User: I have a thioredoxin from Archaea as a target and a 76-residue minibinder to start from. What is this protein, and where does the binder sit?
Target sequence: MAYKTLTPDNFTNLVNDSKVPVIIDFFADWCGPCKLMTPIFDKLSNVYDGKLNFLKLDTDAHPELAGRFSVQGIPSLIVLNNGSEVGRIVGFAPEQILKQRIDSIIKGL
Starting binder: NLYSESDRRLIAIFRAFLRKYEELGEDNAEALIEFLNELKEEFPEERDYIDVIRSQVEEGKARELFDFIREFLKNI

Advisor: Thioredoxin is a small redox protein that reduces disulfide bonds in other proteins, using the two cysteines of its Trp-Cys-Gly-Pro-Cys motif; your sequence may be one domain of a longer chain. The site lies around that motif. Its middle is greasy: the target's Pro33, Leu36, Pro39, Ile40, Phe92 and Pro94. Around this lie Lys35 and Lys43, which are positive, and a helix start with Glu95, Gln96 and Ile97.

The binder's first loop and helix 1 face the Glu95 to Ile97 stretch, while helices 3 and 4 cover the greasy middle. Both the complexes and the verdicts on binding come from computer models, not from laboratory measurements.

User: I'm planning to introduce L2P into the starting design, the first parent. Leu2 sits in the opening loop and only grazes the target's Gln100. What happens to predicted binding?

Advisor: Predicted binding increases, by a large margin, so L2P is carried forward. Pro2 now rests against the target's Ile97. The likely gain is this contact between two nonpolar side chains, which Leu2 didn't make.

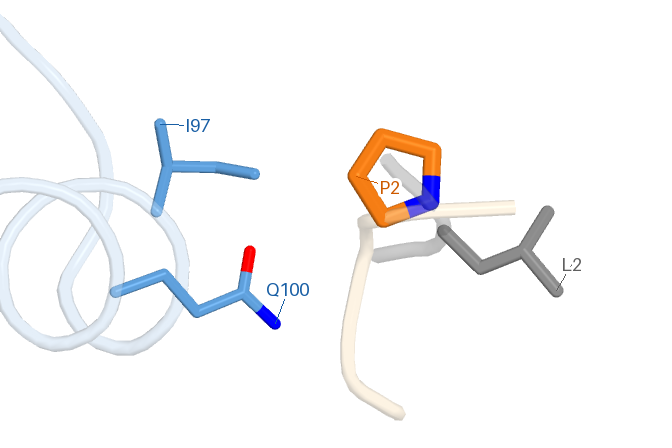
L2P, with the old side chain in gray, the new one in orange and the target's Ile97 and Gln100 in blue. Here and below, any dashes link polar atoms that lie close in one sampled model; the text follows the consensus of the predictions, so the two can differ.

User: Good or bad for predicted binding: E59Y? Glu59 is on helix 3 and forms a salt bridge with the target's Lys35.

Advisor: Neither good nor bad; the prediction is about level, and the parent stays as it is. Tyr59 has no lasting contact with the target, so the salt bridge is gone with nothing in its place. That suggests the charge pair adds little to the predicted binding.

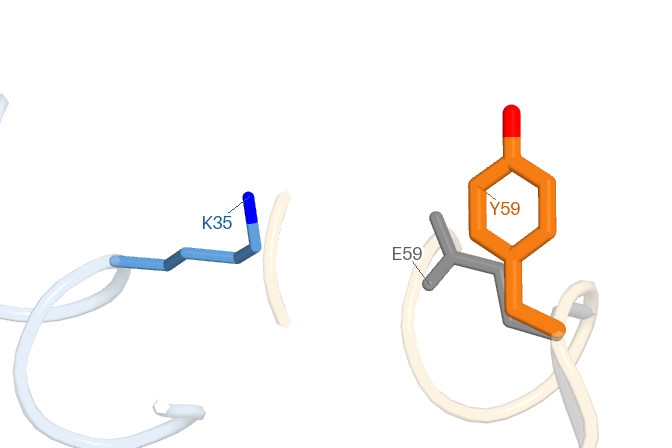
E59Y, drawn with the target's Lys35.

User: Can you tell me whether P2Y and Y49W, made together, improve or worsen predicted binding? In the parent, Pro2 touches Ile97, and Tyr49 on helix 3 lies against Pro39 and Ile40.

Advisor: They worsen it, by a large margin in the prediction, and the parent is kept. Tyr2 shifts to Gln96, though the binder's Asn1 picks up Ile97. Trp49 covers Leu36, Pro39 and Phe92 but leaves Ile40. Val52 gains Pro39 as Asp48 loses it. With so many contacts still present, the list doesn't explain the size of the drop, and the pair can't be split into separate effects.

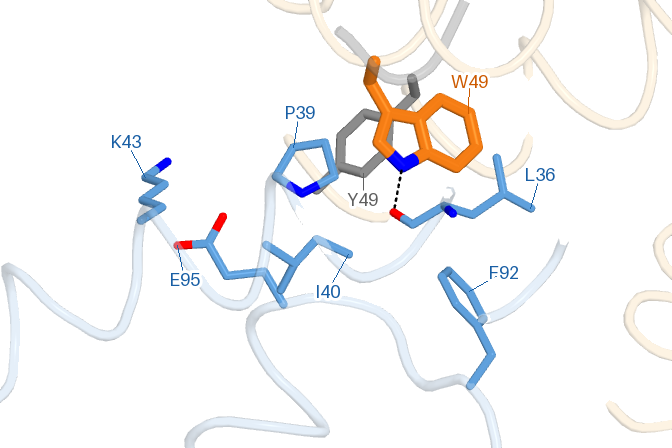
Y49W, drawn with the target's Leu36, Pro39, Ile40, Lys43, Phe92 and Glu95.

User: Back to helix 3 and the salt bridge between Glu59 and Lys35. Is the E59A design predicted to be an improvement on the parent?

Advisor: No, it's predicted to be roughly equal, and the parent stands. Ala59 has no steady contact with the target. Tyrosine gave the same result here, so the inference holds for both a large and a small replacement: this salt bridge seems to count for little.

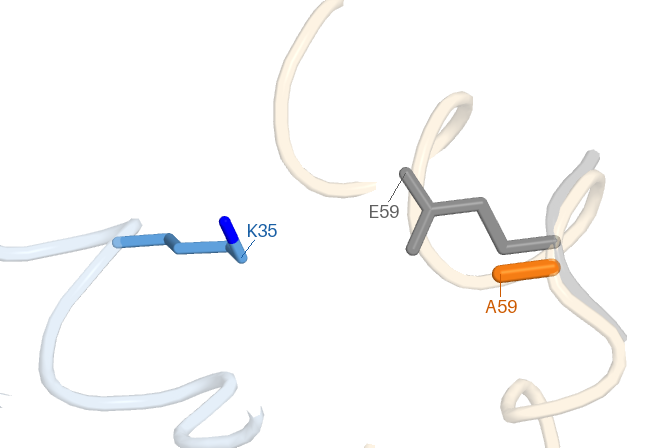
E59A, drawn with the target's Lys35.

User: Where does E30K land relative to the parent? Glu30 is on helix 2 and doesn't touch the target.

Advisor: On par, according to the prediction, so nothing is carried forward. Lys30 doesn't touch the target either. The mutation reverses a charge, but probably too far from the interface to matter.

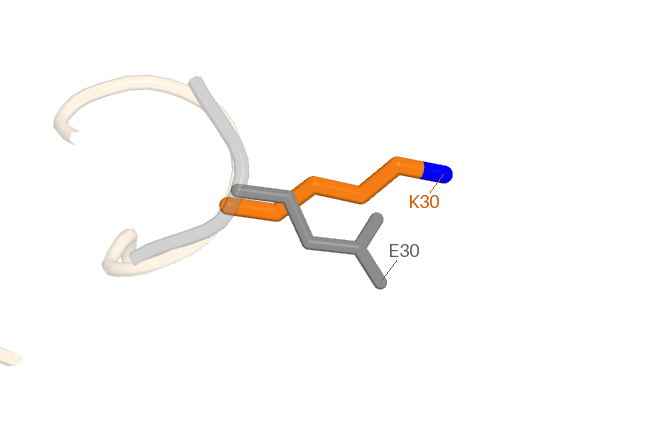
E30K, where no target residue is close enough to be drawn.

User: Now I'm planning to introduce L65I and F68K together on helix 4. Leu65 just brushes Gly32 and Leu36, while Phe68 sits against Pro33, Leu36 and Phe92. What happens to predicted binding?

Advisor: It decreases, and the predicted loss is large; the parent is unchanged. The model gives no trustworthy placement for this design, so there are no new contacts to read. A charged lysine is a poor match for the greasy surface that Phe68 covers, which makes F68K a natural suspect, but L65I came with it and can't be ruled out.

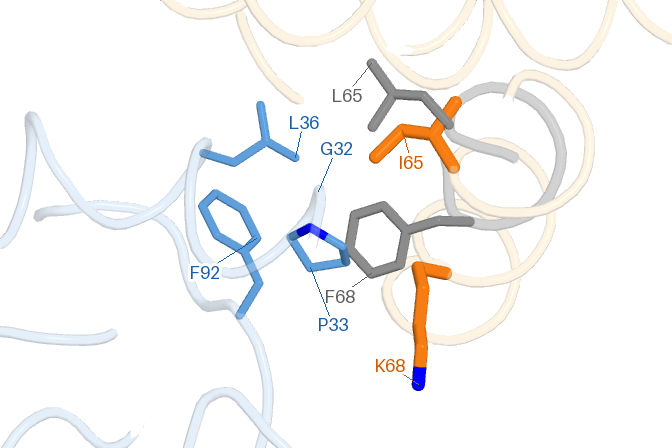
L65I and F68K, drawn with the target's Gly32, Pro33, Leu36 and Phe92.

User: Good or bad for predicted binding: I53R? Ile53 is on helix 3 and makes only slight contact with Leu36.

Advisor: Bad, and by a wide predicted margin. The parent remains. Again the modelled complex is too uncertain to say where Arg53 goes. The mutation puts a long, charged side chain where a nonpolar one sat near a leucine, and that is the probable trouble. A light contact in the parent doesn't mean a position is free to change.

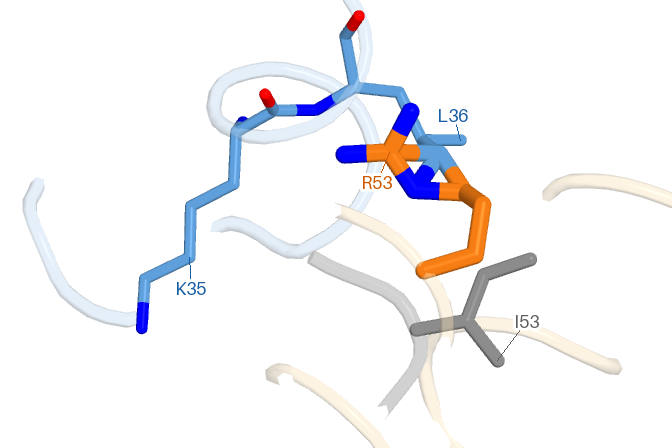
I53R, drawn with the target's Lys35 and Leu36.

User: Can you tell me whether Y3N improves or worsens predicted binding? Tyr3 is in the opening loop, packed against Ile97.

Advisor: It worsens it; the predicted drop is clear, though smaller than the large ones so far. The parent stays. Asn3 has no steady contact with the target, and neighboring Pro2 loses Ile97 as well. Asparagine is smaller and polar, so it probably can't replace the tyrosine ring against isoleucine.

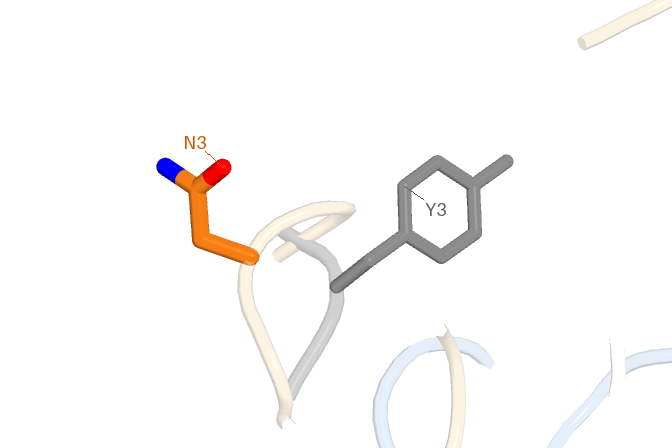
Y3N, with the old binder laid onto the new pose and no target residue close enough to be drawn.

User: What about D7E with Q56R: are they predicted to be an improvement on the parent? Asp7, on helix 1, touches Pro94 and Gln96, and its side chain hydrogen-bonds to the backbone of Glu95 and Gln96. Gln56, on helix 3, lightly touches Gly32 and Lys35.

Advisor: No, they're predicted to be a long step backward, and the parent is kept. No reliable pose comes out, so the new contacts are unknown. Glutamate keeps the negative charge but is longer, which may upset Asp7's close fit. Equally, Arg56 brings a positive charge near the target's Lys35. The design doesn't show which mutation does the harm.

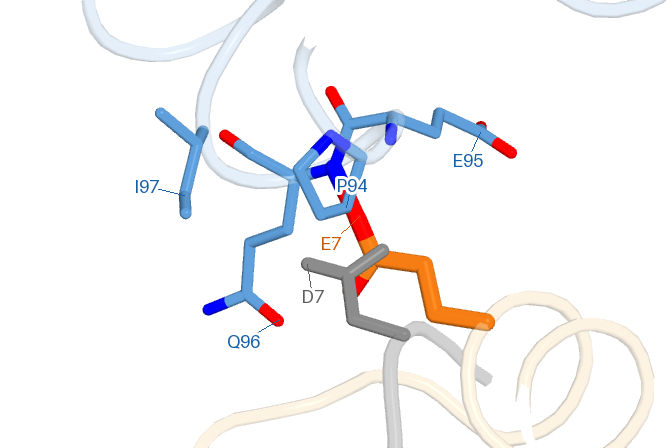
D7E, drawn with the target's Pro94, Glu95, Gln96 and Ile97.

User: Where does the design with Y49H and L65M land? Tyr49 still packs against Pro39 and Ile40, and Leu65 still only brushes Gly32 and Leu36.

Advisor: Above the parent, by a plain predicted margin, so both mutations are carried forward. His49 keeps Pro39 and Ile40, adds Leu36, and its side chain hydrogen-bonds to Leu36's backbone. Met65 now packs firmly on Gly32 and Leu36. Elsewhere, Ser6 gains a hydrogen bond to Glu95, while Asp7 moves against Glu95, placing two negative charges close together. The added contacts probably outweigh that repulsion, but this design alone can't divide the credit between His49 and Met65.

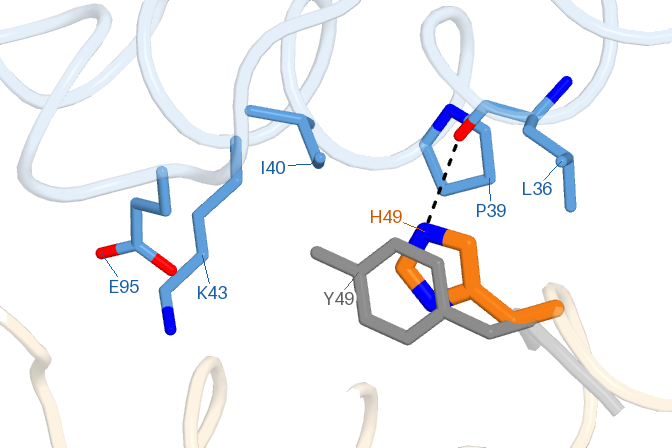
Y49H, drawn with the target's Leu36, Pro39, Ile40, Lys43 and Glu95.

User: With that new parent, I'm planning to introduce D7R and D48F. Asp7 keeps its backbone hydrogen bonds to Glu95 and Gln96 but sits near Glu95's like charge. Asp48, on helix 3, touches Pro39. What happens to predicted binding?

Advisor: It decreases sharply in the prediction, and the parent stays. The pose isn't dependable, so the new contacts can't be described. On charge alone, arginine might look welcome beside Glu95. One possible reason it isn't is that the larger side chain can't take over Asp7's hydrogen bonds, though D48F may be to blame instead.

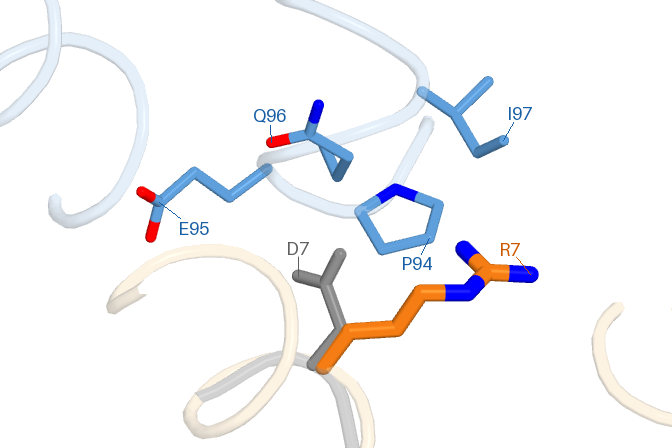
D7R, laid onto the earlier design's pose, with the target's Pro94, Glu95, Gln96 and Ile97.

User: Good or bad for predicted binding: V52P with F68N? Val52, on helix 3, packs on Lys35 and Leu36; Phe68 is still on Pro33, Leu36 and Phe92.

Advisor: Bad, with a large predicted loss, so the parent is kept. Once more the model settles on no clear arrangement. Proline tends to break a helix, and asparagine is a small polar stand-in for an aromatic ring on a greasy patch. Either could be responsible, or both.

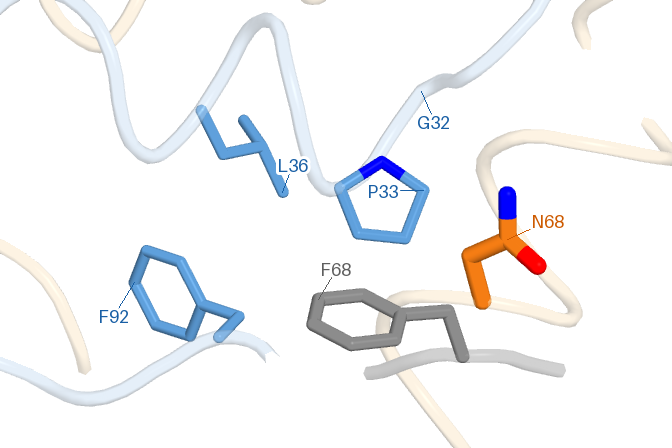
F68N, drawn with the target's Gly32, Pro33, Leu36 and Phe92.

User: Can you tell me whether I11M and Q56F improve or worsen predicted binding? Ile11, on helix 1, has no steady contact, and Gln56 only skims Gly32 and Lys35.

Advisor: Neither; the pair looks neutral in the prediction, and the parent doesn't change. Met11 reaches Pro94, and Phe56 packs on Gly32 and Lys35, but the binder's Phe14 lets go of Phe92. The gains and the loss may cancel out.

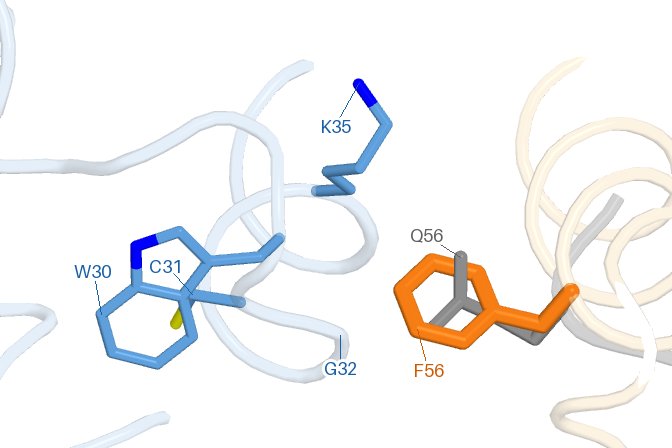
Q56F, drawn with the target's Trp30, Cys31, Gly32 and Lys35.

User: Would S6A and E41K together be predicted to improve on the parent? Ser6, on helix 1, hydrogen-bonds to Glu95; Glu41, on helix 2, touches nothing on the target.

Advisor: No, they come out roughly equal in the prediction, and the parent stands. Ala6 merely skims Lys43 and Glu95, and Lys41 stays clear of the target. The Ser6 hydrogen bond is lost at no visible cost, so it probably matters little, unless E41K hides a small effect.

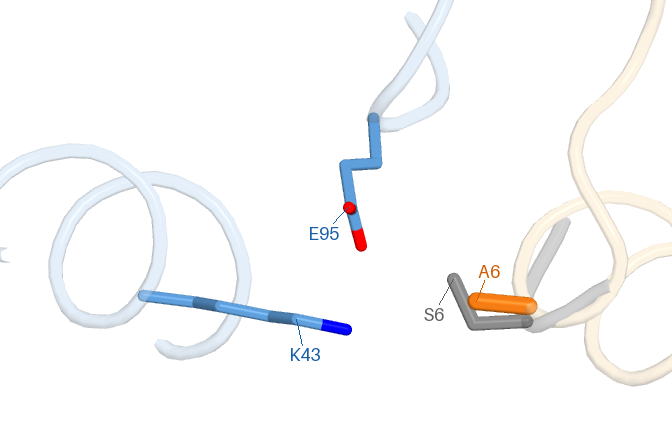
S6A, drawn with the target's Lys43 and Glu95.

User: Where does the design with P2V and K61R land? Pro2 packs on Ile97, and Lys61, on helix 4, just reaches Trp30.

Advisor: On par with the parent, by prediction, so neither is carried forward. Val2 still packs on Ile97, and Arg61 makes fuller contact with Trp30. A compact nonpolar side chain at position 2 seems to be enough, while the extra contact with Trp30 brings no visible gain.

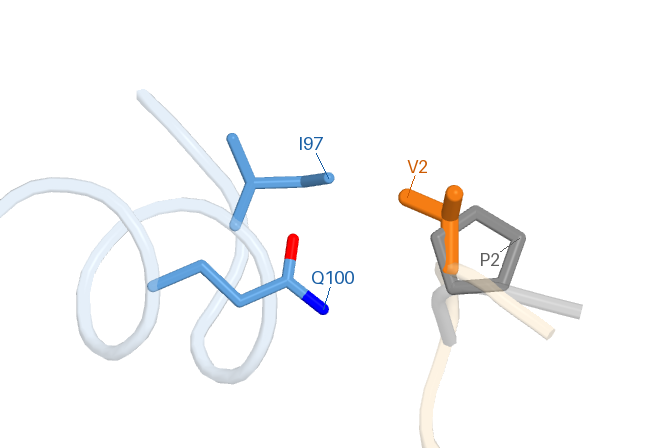
P2V, drawn with the target's Ile97 and Gln100.

User: I'm planning to introduce H49F. His49 packs on Leu36, Pro39 and Ile40 and hydrogen-bonds to Leu36's backbone. What happens to predicted binding?

Advisor: It decreases by a large predicted margin, and the parent remains. Phe49 packs on the same three residues, but it can't make the side-chain hydrogen bond to Leu36. Ser6 also loses its bond to Glu95, which cost nothing visible in the S6A design. The lost hydrogen bond at position 49 is therefore the likelier cause.

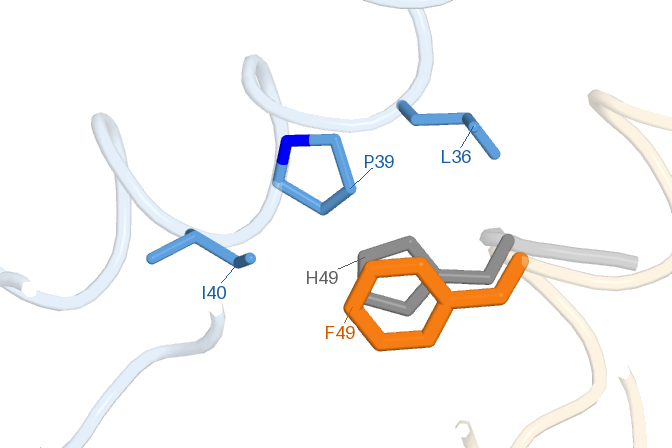
H49F, drawn with the target's Leu36, Pro39 and Ile40.

User: Good or bad for predicted binding: F72K? Phe72 is on helix 4, against Phe92 and Pro94.

Advisor: Bad, again by a large predicted margin, and the parent is kept. Lys72 stays on Phe92 and even hydrogen-bonds to its backbone, but it loses Pro94. A flexible, charged chain is probably a poor trade for an aromatic ring on this nonpolar surface.

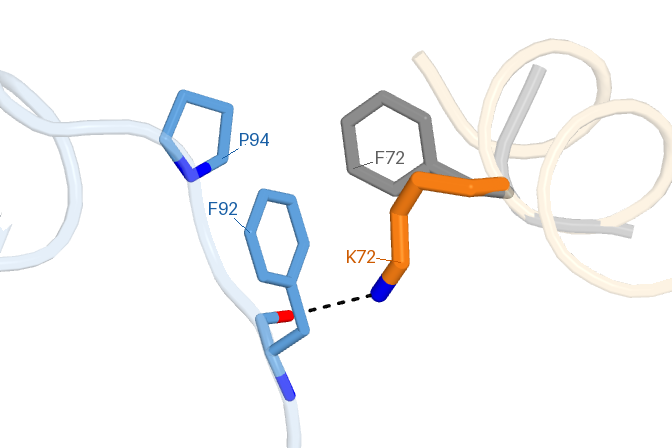
F72K, drawn with the target's Phe92 and Pro94.

User: With every mutation now considered, which design is best?

Advisor: The parent carrying L2P, Y49H and L65M. It's predicted to be far better than the starting design, and its modelled interface is a confident one.
Best design: NPYSESDRRLIAIFRAFLRKYEELGEDNAEALIEFLNELKEEFPEERDHIDVIRSQVEEGKAREMFDFIREFLKNI

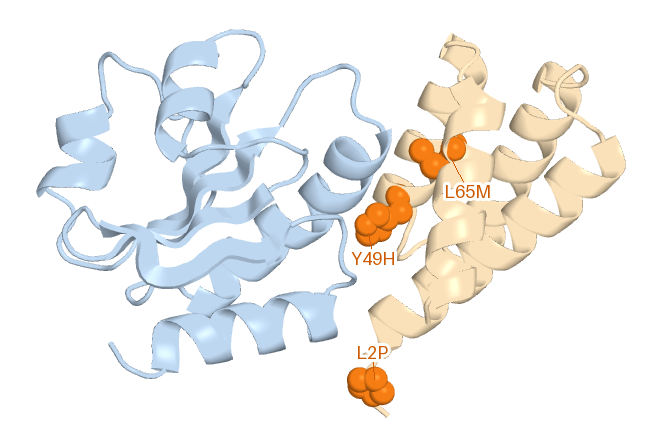
The whole final complex, with the target in pale blue, the binder in pale orange, and the side chains that differ from the start as orange spheres.

User: So what does this target want from a binder?

Advisor: The predictions favor a greasy core with a few well-placed polar contacts. On helix 4, Phe68 and Phe72 cover Pro33, Leu36, Phe92 and Pro94. Lysine alone at 72 is costly, and both polar replacements at 68 sit in failed pairs. Met65 adds contact with Gly32 and Leu36, though its own share of the gain is unproven.

On helix 3, position 49 favors a side chain that can both pack and hydrogen-bond to Leu36's backbone. Histidine does this; phenylalanine packs alike yet falls far behind. Ile53 should stay nonpolar, since arginine there is costly.

In the opening loop, a compact nonpolar residue at position 2, proline or valine, suits Ile97, and Tyr3 helps there too. On helix 1, it's prudent to keep Asp7 for its backbone hydrogen bonds, although both replacements were tested only alongside other mutations.

Positions 59 and 30 look free to vary. What to avoid is charge on the greasy middle, and trusting a contact simply because it exists: the salt bridge to Lys35 could go with little predicted effect.